The target is single-stranded DNA-binding protein from Flavobacteriia, possibly a single domain of it.

Target sequence: MSLRNKITLIGRTGKDVEIVQFENGKLAKVSLATSDYYTNALGEKVEETQWHNLVCNGKLADLMEKYVEKGKEIAVEGKVVYRNYDDKEGQKRYITEVRVDQLVLLGSK

Starting nanobody, numbered sequentially rather than by an antibody scheme: QVQLVETGGGLVQPGGSLRLSCTASGFTFSIRPMTWYRQAPGKQRELVAVIMSIGGPTNYTDSVRGRFTISRDNTKNMVYLQMNSLKPEDTAVYYCNVGSDDSWGQGTQVTVSS

The two are predicted to dock like this:
Amino acid sequence: MSLRNKITLIGRTGKDVEIVQFENGKLAKVSLATSDYYTNALGEKVEETQWHNLVCNGKLADLMEKYVEKGKEIAVEGKVVYRNYDDKEGQKRYITEVRVDQLVLLGSK
Amino acid sequence: QVQLVETGGGLVQPGGSLRLSCTASGFTFSIRPMTWYRQAPGKQRELVAVIMSIGGPTNYTDSVRGRFTISRDNTKNMVYLQMNSLKPEDTAVYYCNVGSDDSWGQGTQVTVSS
Repeated sequence: MSLRNKITLIGRTGKDVEIVQFENGKLAKVSLATSDYYTNALGEKVEETQWHNLVCNGKLADLMEKYVEKGKEIAVEGKVVYRNYDDKEGQKRYITEVRVDQLVLLGSK
Repeated sequence: QVQLVETGGGLVQPGGSLRLSCTASGFTFSIRPMTWYRQAPGKQRELVAVIMSIGGPTNYTDSVRGRFTISRDNTKNMVYLQMNSLKPEDTAVYYCNVGSDDSWGQGTQVTVSS
């Protein structure tokens, strides 16, 4: 496990987990919302939410499929992956993903 | 292979404090999130707190937020739970864990009673 590319996120899932099944494994995809709170220059309290694209495979994909539903609070560690591809119309598209390697299911009621 | 030893429990009065310690071995401690769980009689084991691997972000179940503090010492492979303003509802056996793993120690009993 490398510390050169490490990200930690704690938040709530925005949708049910998407499972992509392959011949020799599966991939779980889920969006995670993280919220920060600060006071702006006008003295107003602001909530800032960032969305993260989580992907995982193997044992973690199984755990996500079983226990992670929309709105579930989780903590993850992983690495950030920046990808791009050309779509059907030849336009370059950019995707930022977090490849999850640690998952903690948080037990909020 | 994973070995977890919890200590520091005891009997305290409501409003009192205790500090729990967990010694961990059998894995690379510094790169794993660590957790505390508790189990009251007749209830399911519940998450209390988590501390992520690099000195890092913590989270707490609502009933202990502001009263309990999780911390870790990567040089000693230890996790701590400082428990302040204890209430009878905090009475339970407390367990540390590596993430949400299935390997458990014997736990340490905390009893809050007047």

All structures and effects on binding described here are computational predictions, not laboratory measurements.

## Mutant 1: I31V

Binder I31, in CDR1, rests against target M1. The I31V variant seems, by prediction, to bind about as strongly as the starting nanobody, which remains the working design. The shorter valine leaves M1 and only grazes target E77, suggesting that the M1 contact contributes little.

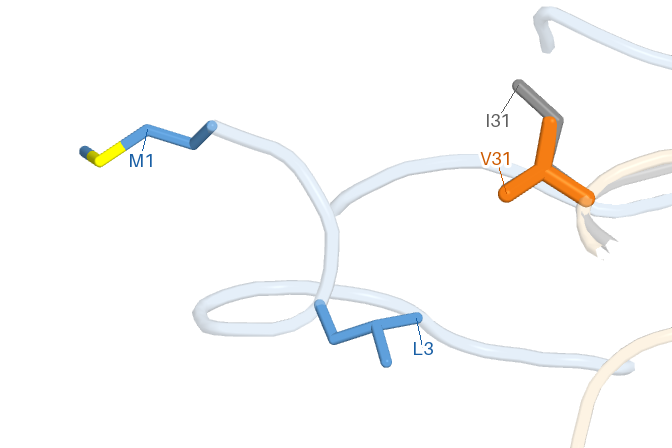
I31V is shown with target M1 and L3, with the old side chain gray, the new one orange and target residues blue. The close-ups each come from a single predicted structure, whose polar contacts are dashed; the description keeps to bonds found in a majority of the models.

## Mutant 2: P33I

Binder P33, in CDR1, lies against the target's strand residues E77, Q102 and V104. With P33I, the predicted hold on the target tightens greatly, and this becomes the working design. Isoleucine keeps those contacts and adds a backbone hydrogen bond to Q102, as does binder I31. Unlike proline, isoleucine has a backbone NH and favors an extended conformation, which probably helps CDR1 settle along the target strand.

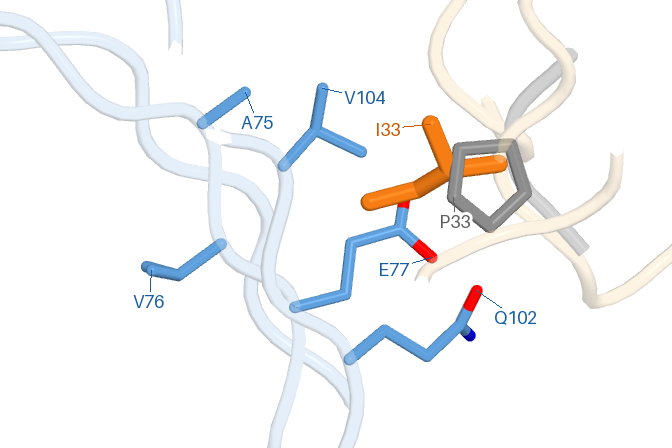
P33I is shown with target A75, V76, E77, Q102 and V104.

## Mutant 3: G99A

Binder G99, in CDR3, makes only glancing contact with target L103 and V104. The binding prediction for G99A is improved, and the change is carried forward. Alanine still touches the target only lightly, but neighboring binder S100 gains a hydrogen bond to the backbone of target L103. Replacing a flexible glycine may steady the loop in a useful position.

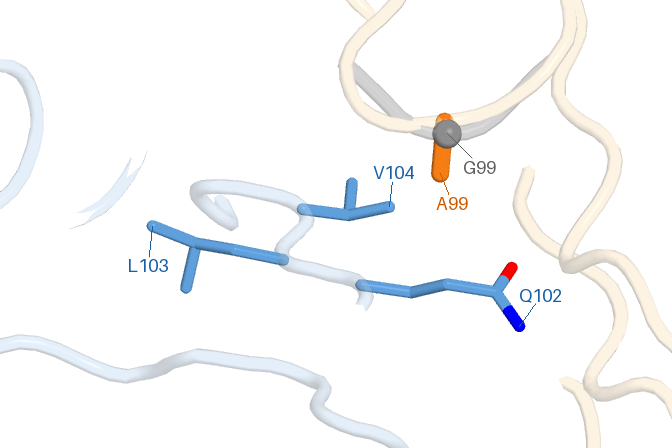
G99A is shown with target Q102, L103 and V104.

## Mutant 4: R32K, M52Q, S53Y, S100N

Binder R32 touches target M1 and hydrogen-bonds to Q102, while binder M52, in CDR2, covers target T8, I10, A75 and E77. Binder S53 and S100 hydrogen-bond to target E77 and the L103 backbone, respectively. It seems that this variant binds far less strongly than the working design in the model, and it is dropped. The binder cannot be placed reliably, so its contacts are unknown and no single change can be blamed.

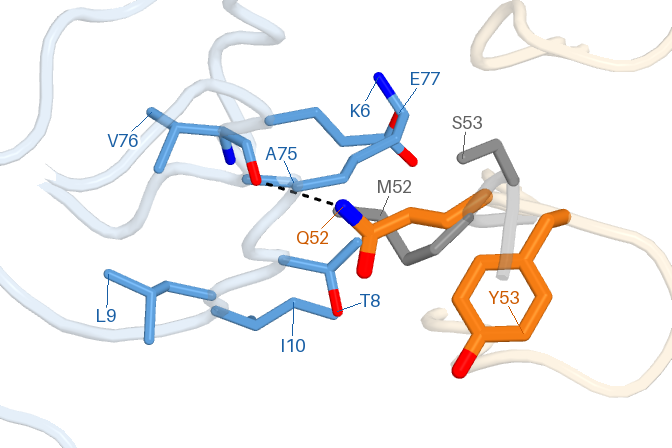
M52Q and S53Y are shown with target K6, T8, I10, A75 and E77.

## Mutant 5: I31V

Binder I31 now touches target M1 and L3, and its backbone hydrogen-bonds to target K6 and Q102. With I31V, the predicted hold is essentially unchanged, and isoleucine stays. Valine preserves all these contacts, so the extra carbon appears dispensable.

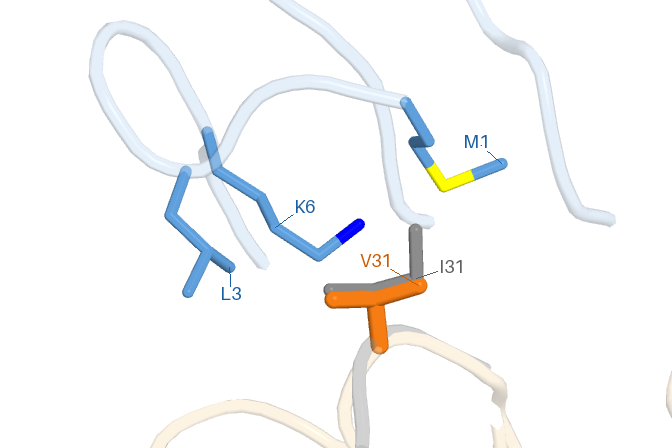
I31V is shown with target M1, L3 and K6.

## Mutant 6: S53G

Binder S53, in CDR2, hydrogen-bonds to target E77 through both backbone and side chain. Predicted binding is weakened by S53G, and serine is kept. Glycine retains only the backbone bond, and binder I31 loses its bond to target K6. The serine hydroxyl, a good partner for a carboxylate, probably helps anchor this loop.

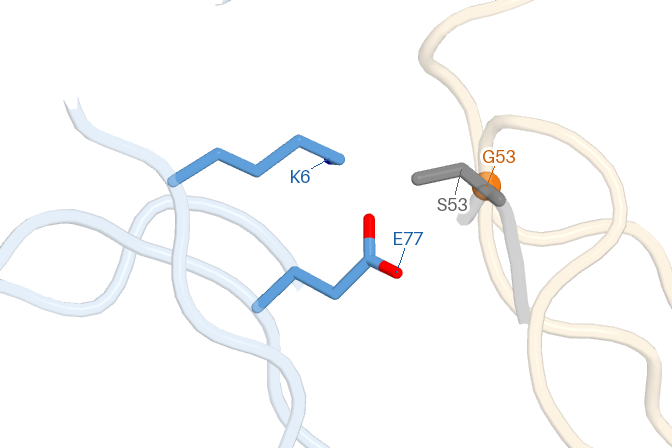
S53G is shown with target K6 and E77.

## Mutant 7: S100T

Binder S100, in CDR3, hydrogen-bonds to the backbone of target L103. The S100T variant appears to bind about as strongly as the working design in the model, and is not adopted. Threonine keeps the bond and reaches target L60, in a helix, but this small nonpolar addition evidently counts for little.

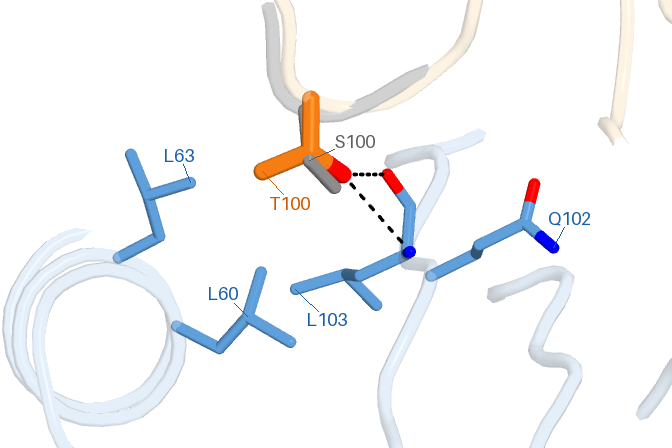
S100T is shown with target L60, L63, Q102 and L103.

## Mutant 8: R32D

Binder R32, in CDR1, lies against target M1 and hydrogen-bonds to target Q102. With R32D, the predicted hold loosens greatly, so arginine stays. Aspartate still bonds to Q102 but no longer reaches M1, and binder I33 loses contact with target V76. A short, negatively charged side chain may suit this area poorly, since it offers little packing surface and the target's acidic E77 and D101 lie nearby.

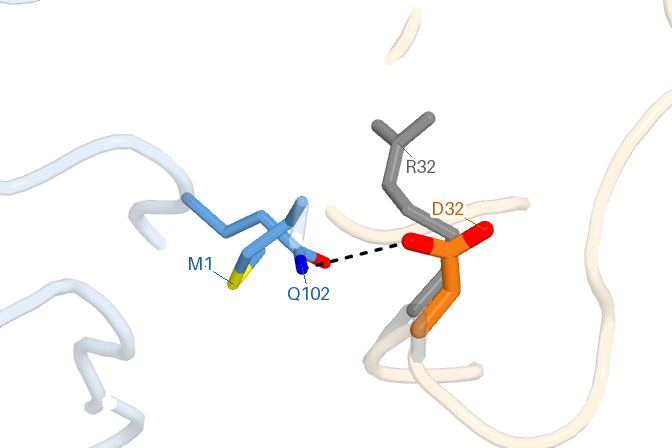
R32D is shown with target M1 and Q102.

## Mutant 9: I31D

Binder I31 contacts target M1 and L3, with backbone bonds to target K6 and Q102. The binding prediction for I31D is about unchanged, and the working design stands. Aspartate gives up the packing on M1 and L3 but keeps both hydrogen bonds. This position seems to contribute mainly through its backbone.

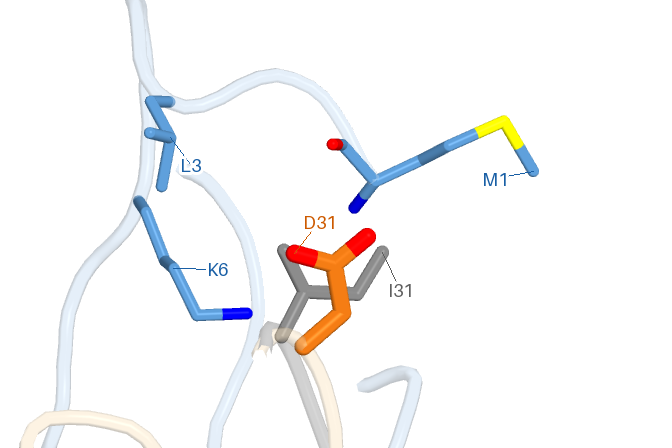
I31D is shown with target M1, L3 and K6.

## Mutant 10: T35P

Binder T35, at the end of CDR1, sits against target V104. It seems from the prediction that the T35P variant binds about as strongly as the working design, and it is not carried forward. Proline also contacts V104, which suggests that compact nonpolar surface matters more here than the threonine hydroxyl.

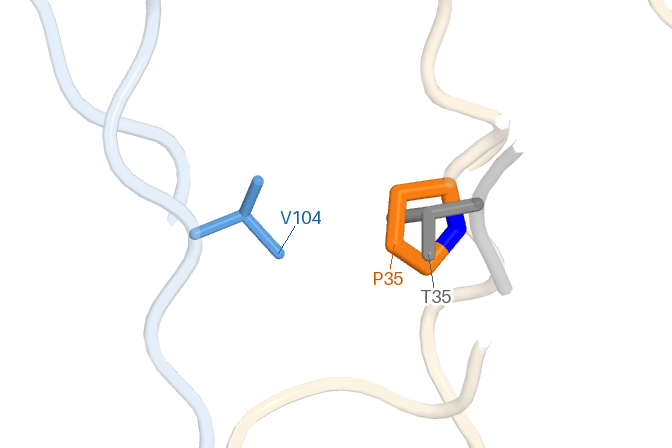
T35P is shown with target V104.

## Mutant 11: N59Q

Binder N59, in CDR2, leans on target L106. With N59Q, the modelled hold stays about the same, and asparagine remains. The longer glutamine keeps that contact and adds a hydrogen bond to target E73. A bond at the rim of the interface may gain little because water can satisfy both partners equally well.

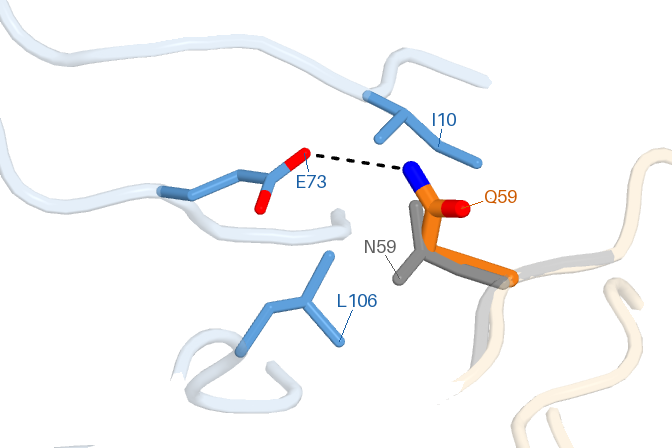
N59Q is shown with target I10, E73 and L106.

## Mutant 12: V50Q

Binder V50, in CDR2, rests on target V104. Predicted binding is greatly weakened by V50Q, and the change is discarded. Glutamine contacts target L106 instead, and binder I54 loses contact with target K6. A longer side chain ending in a polar amide probably fits badly in this hydrophobic patch, where it would shed water without finding a hydrogen-bond partner.

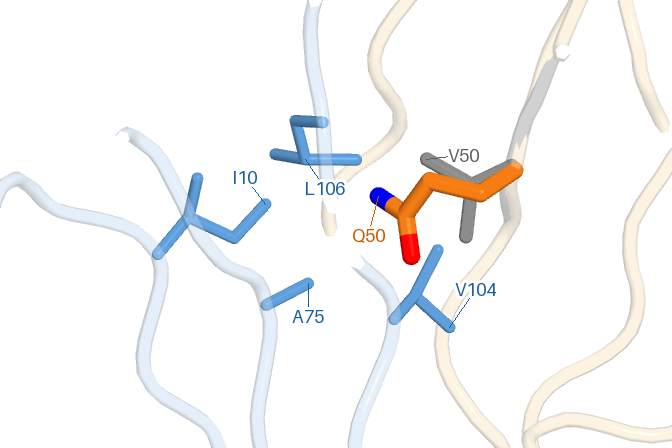
V50Q is shown with target I10, A75, V104 and L106.

## Mutant 13: M52F

Binder M52, in CDR2, spans the target's strand residues T8, I10, A75 and E77. The M52F variant appears in the model to bind less strongly than the working design, so methionine stays. Phenylalanine touches the same residues, and binder S53 gains a bond to target K6, but CDR1 loses contacts with target L3, K6 and V76. The rigid ring may nudge the binder out of place where flexible methionine adapts to the surface.

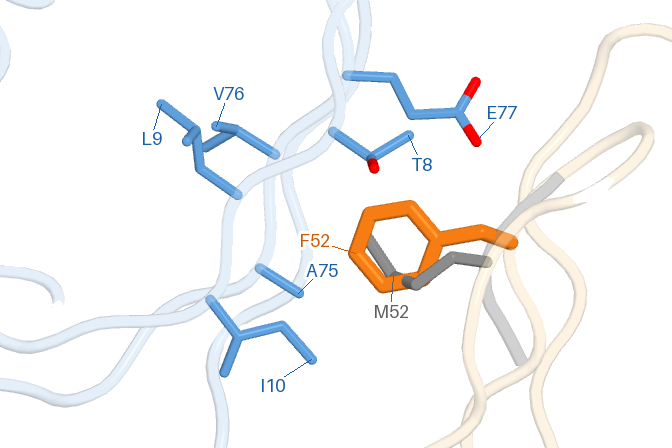
M52F is shown with target T8, I10, A75 and E77.

## Mutant 14: S53P

Binder S53 makes backbone and side-chain hydrogen bonds to target E77. With S53P, the predicted hold loosens, and serine is retained. Proline, having neither a hydroxyl nor a backbone NH, loses both bonds and touches target T8 instead. Binder M52 also leaves E77, and binder V50 shifts from target V104 to L106. As with glycine, weaker anchoring to E77 is the likely cause.

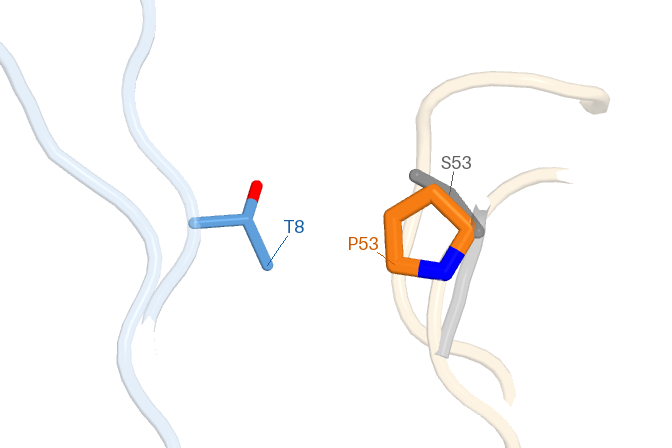
S53P is shown with target T8, with the old binder laid onto the new pose.

## Mutant 15: I31P, V50M, A99V, S100T

Binder I31 touches target M1 and L3 and bonds to K6 and Q102, and binder V50 rests on target V104. Binder A99 grazes target Q102, L103 and V104, while binder S100 bonds to the L103 backbone. The binding prediction for this combination is greatly weakened, and it is dropped.

Binder P31 loses target L3 and K6, M50 stays on target V104, and V99 presses more closely on the target strand. Binder T100 touches target L60 but lacks the bond to L103, and binder R32 no longer bonds to target Q102. Added bulk may disturb these hydrogen bonds, although the individual effects cannot be separated.

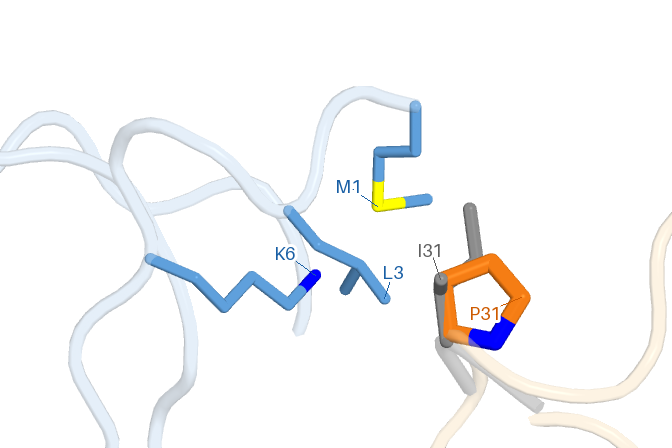
I31P is shown with target M1, L3 and K6.

## Mutant 16: A99V

Binder A99, in CDR3, lightly touches target Q102, L103 and V104. The A99V variant seems, by prediction, to bind less strongly than the working design, and alanine stays. Valine packs against Q102 and V104, but binder S100 loses its bond to the target L103 backbone, and binder I33 and L47 lose target V76 and V104, respectively. The branched side chain probably wedges the surfaces apart.

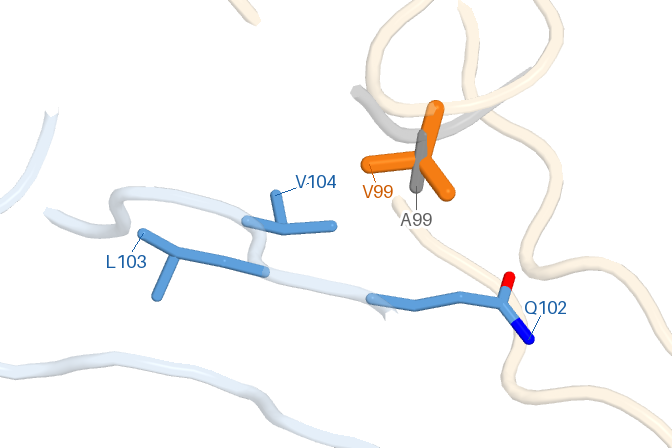
A99V is shown with target Q102, L103 and V104.

## Mutant 17: R32Y, G56E, S100Q, D101Y

Binder R32 contacts target M1 and Q102, and binder S100 bonds to the target L103 backbone. Binder G56 (CDR2) and binder D101 (CDR3) have no consistent target contact. With these changes, the predicted hold tightens, and all four enter the working design.

Binder Y32 lies against target M1 and Q102, so a positive charge seems unnecessary there. Binder Q100 reaches the target's helical L60 and L63 and hydrogen-bonds to the backbones of target D101 and L103. Binder E56 and Y101 still make no lasting contact. Glutamine's reach is a plausible contributor, but no mutant isolates it.

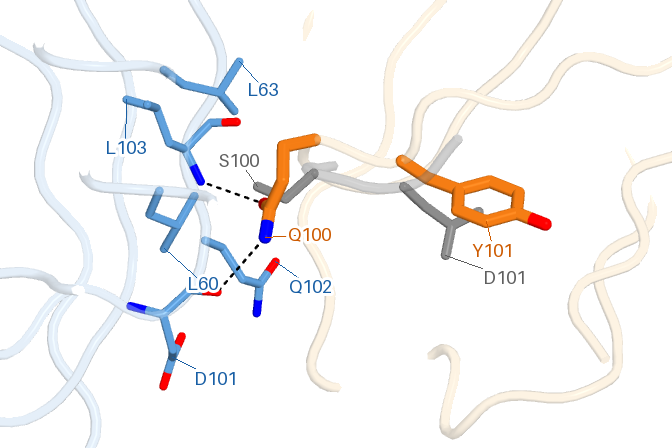
Binder changes S100Q and D101Y are shown with target L60, L63, D101, Q102 and L103.

## Mutant 18: A99V

Binder A99 now sits against target Q102. Predicted binding is weakened by A99V, and the working design is kept. Valine adds contact with target V104, but binder Q100 loses target L63 and its bond to the target D101 backbone. Again, extra bulk at position 99 appears to cost its neighbor more than it gains.

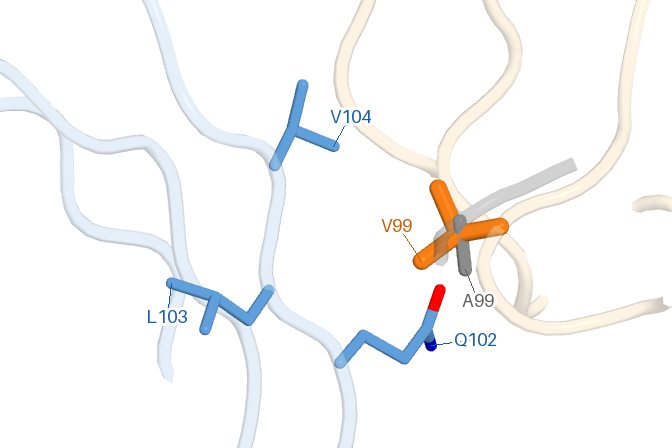
A99V is shown with target Q102, L103 and V104.

## Mutant 19: I31Q

Binder I31 still touches target M1 and L3 and bonds through its backbone to target K6 and Q102. It seems that the I31Q variant binds about as strongly as the working design in the model, and it is not adopted. Glutamine loses the packing but keeps both bonds, again pointing to a backbone role. Elsewhere, binder N59 gains a bond to target E73 and binder Q100 loses one to target D101.

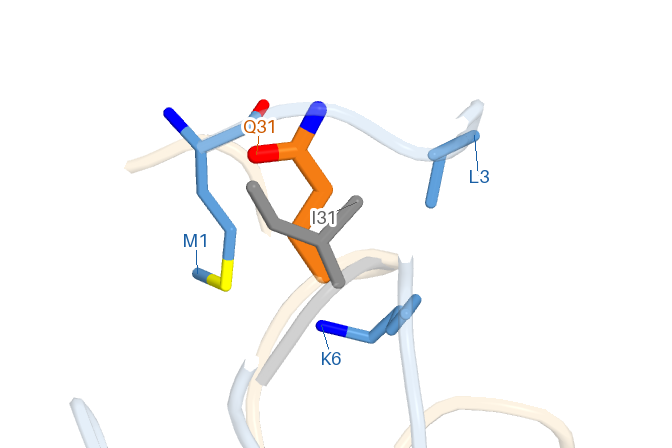
I31Q is shown with target M1, L3 and K6.

## Final design

The best design is mutant 17, which carries R32Y, P33I, G56E, G99A, S100Q and D101Y. Its interface is modelled with confidence, and it is predicted to bind far more strongly than the starting nanobody.

Final sequence: QVQLVETGGGLVQPGGSLRLSCTASGFTFSIYIMTWYRQAPGKQRELVAVIMSIGEPTNYTDSVRGRFTISRDNTKNMVYLQMNSLKPEDTAVYYCNVAQYDSWGQGTQVTVSS

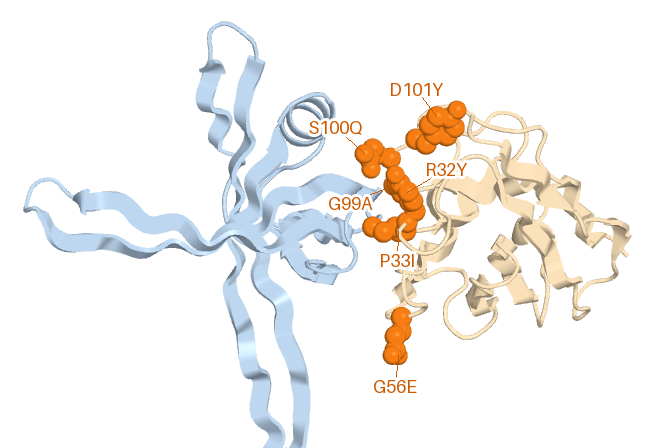
The final complex is shown with the target pale blue, the binder pale orange and the side chains that differ from the start as orange spheres.

## What the target wants from a binder

The predictions favor a binder that hydrogen-bonds along the target strand from D101 to L103 and covers the adjoining hydrophobic surface. In CDR1, they favor isoleucine over proline at binder position 33, supplying both packing and a backbone bond to target Q102. Position 31 tolerates valine, aspartate and glutamine. Position 32 accepts a large side chain that reaches target M1, either arginine or, in combination, tyrosine.

Around target V104 and L106, the predictions favor nonpolar cover from binder L47 and compact residues at 35 and 50. They also favor flexible methionine at binder 52, across target T8, I10 and A75, and serine at 53 to pair with target E77. In CDR3, alanine at 99 is preferred to glycine or valine, alongside a polar residue at 100 that bonds to the target backbone. Glutamine there is supported only as part of a combination.

The predictions argue against aspartate at binder 32, glutamine at 50, phenylalanine at 52, glycine or proline at 53, and valine at 99. An added contact is no guarantee of better predicted binding, particularly when it displaces a neighbor's hydrogen bond.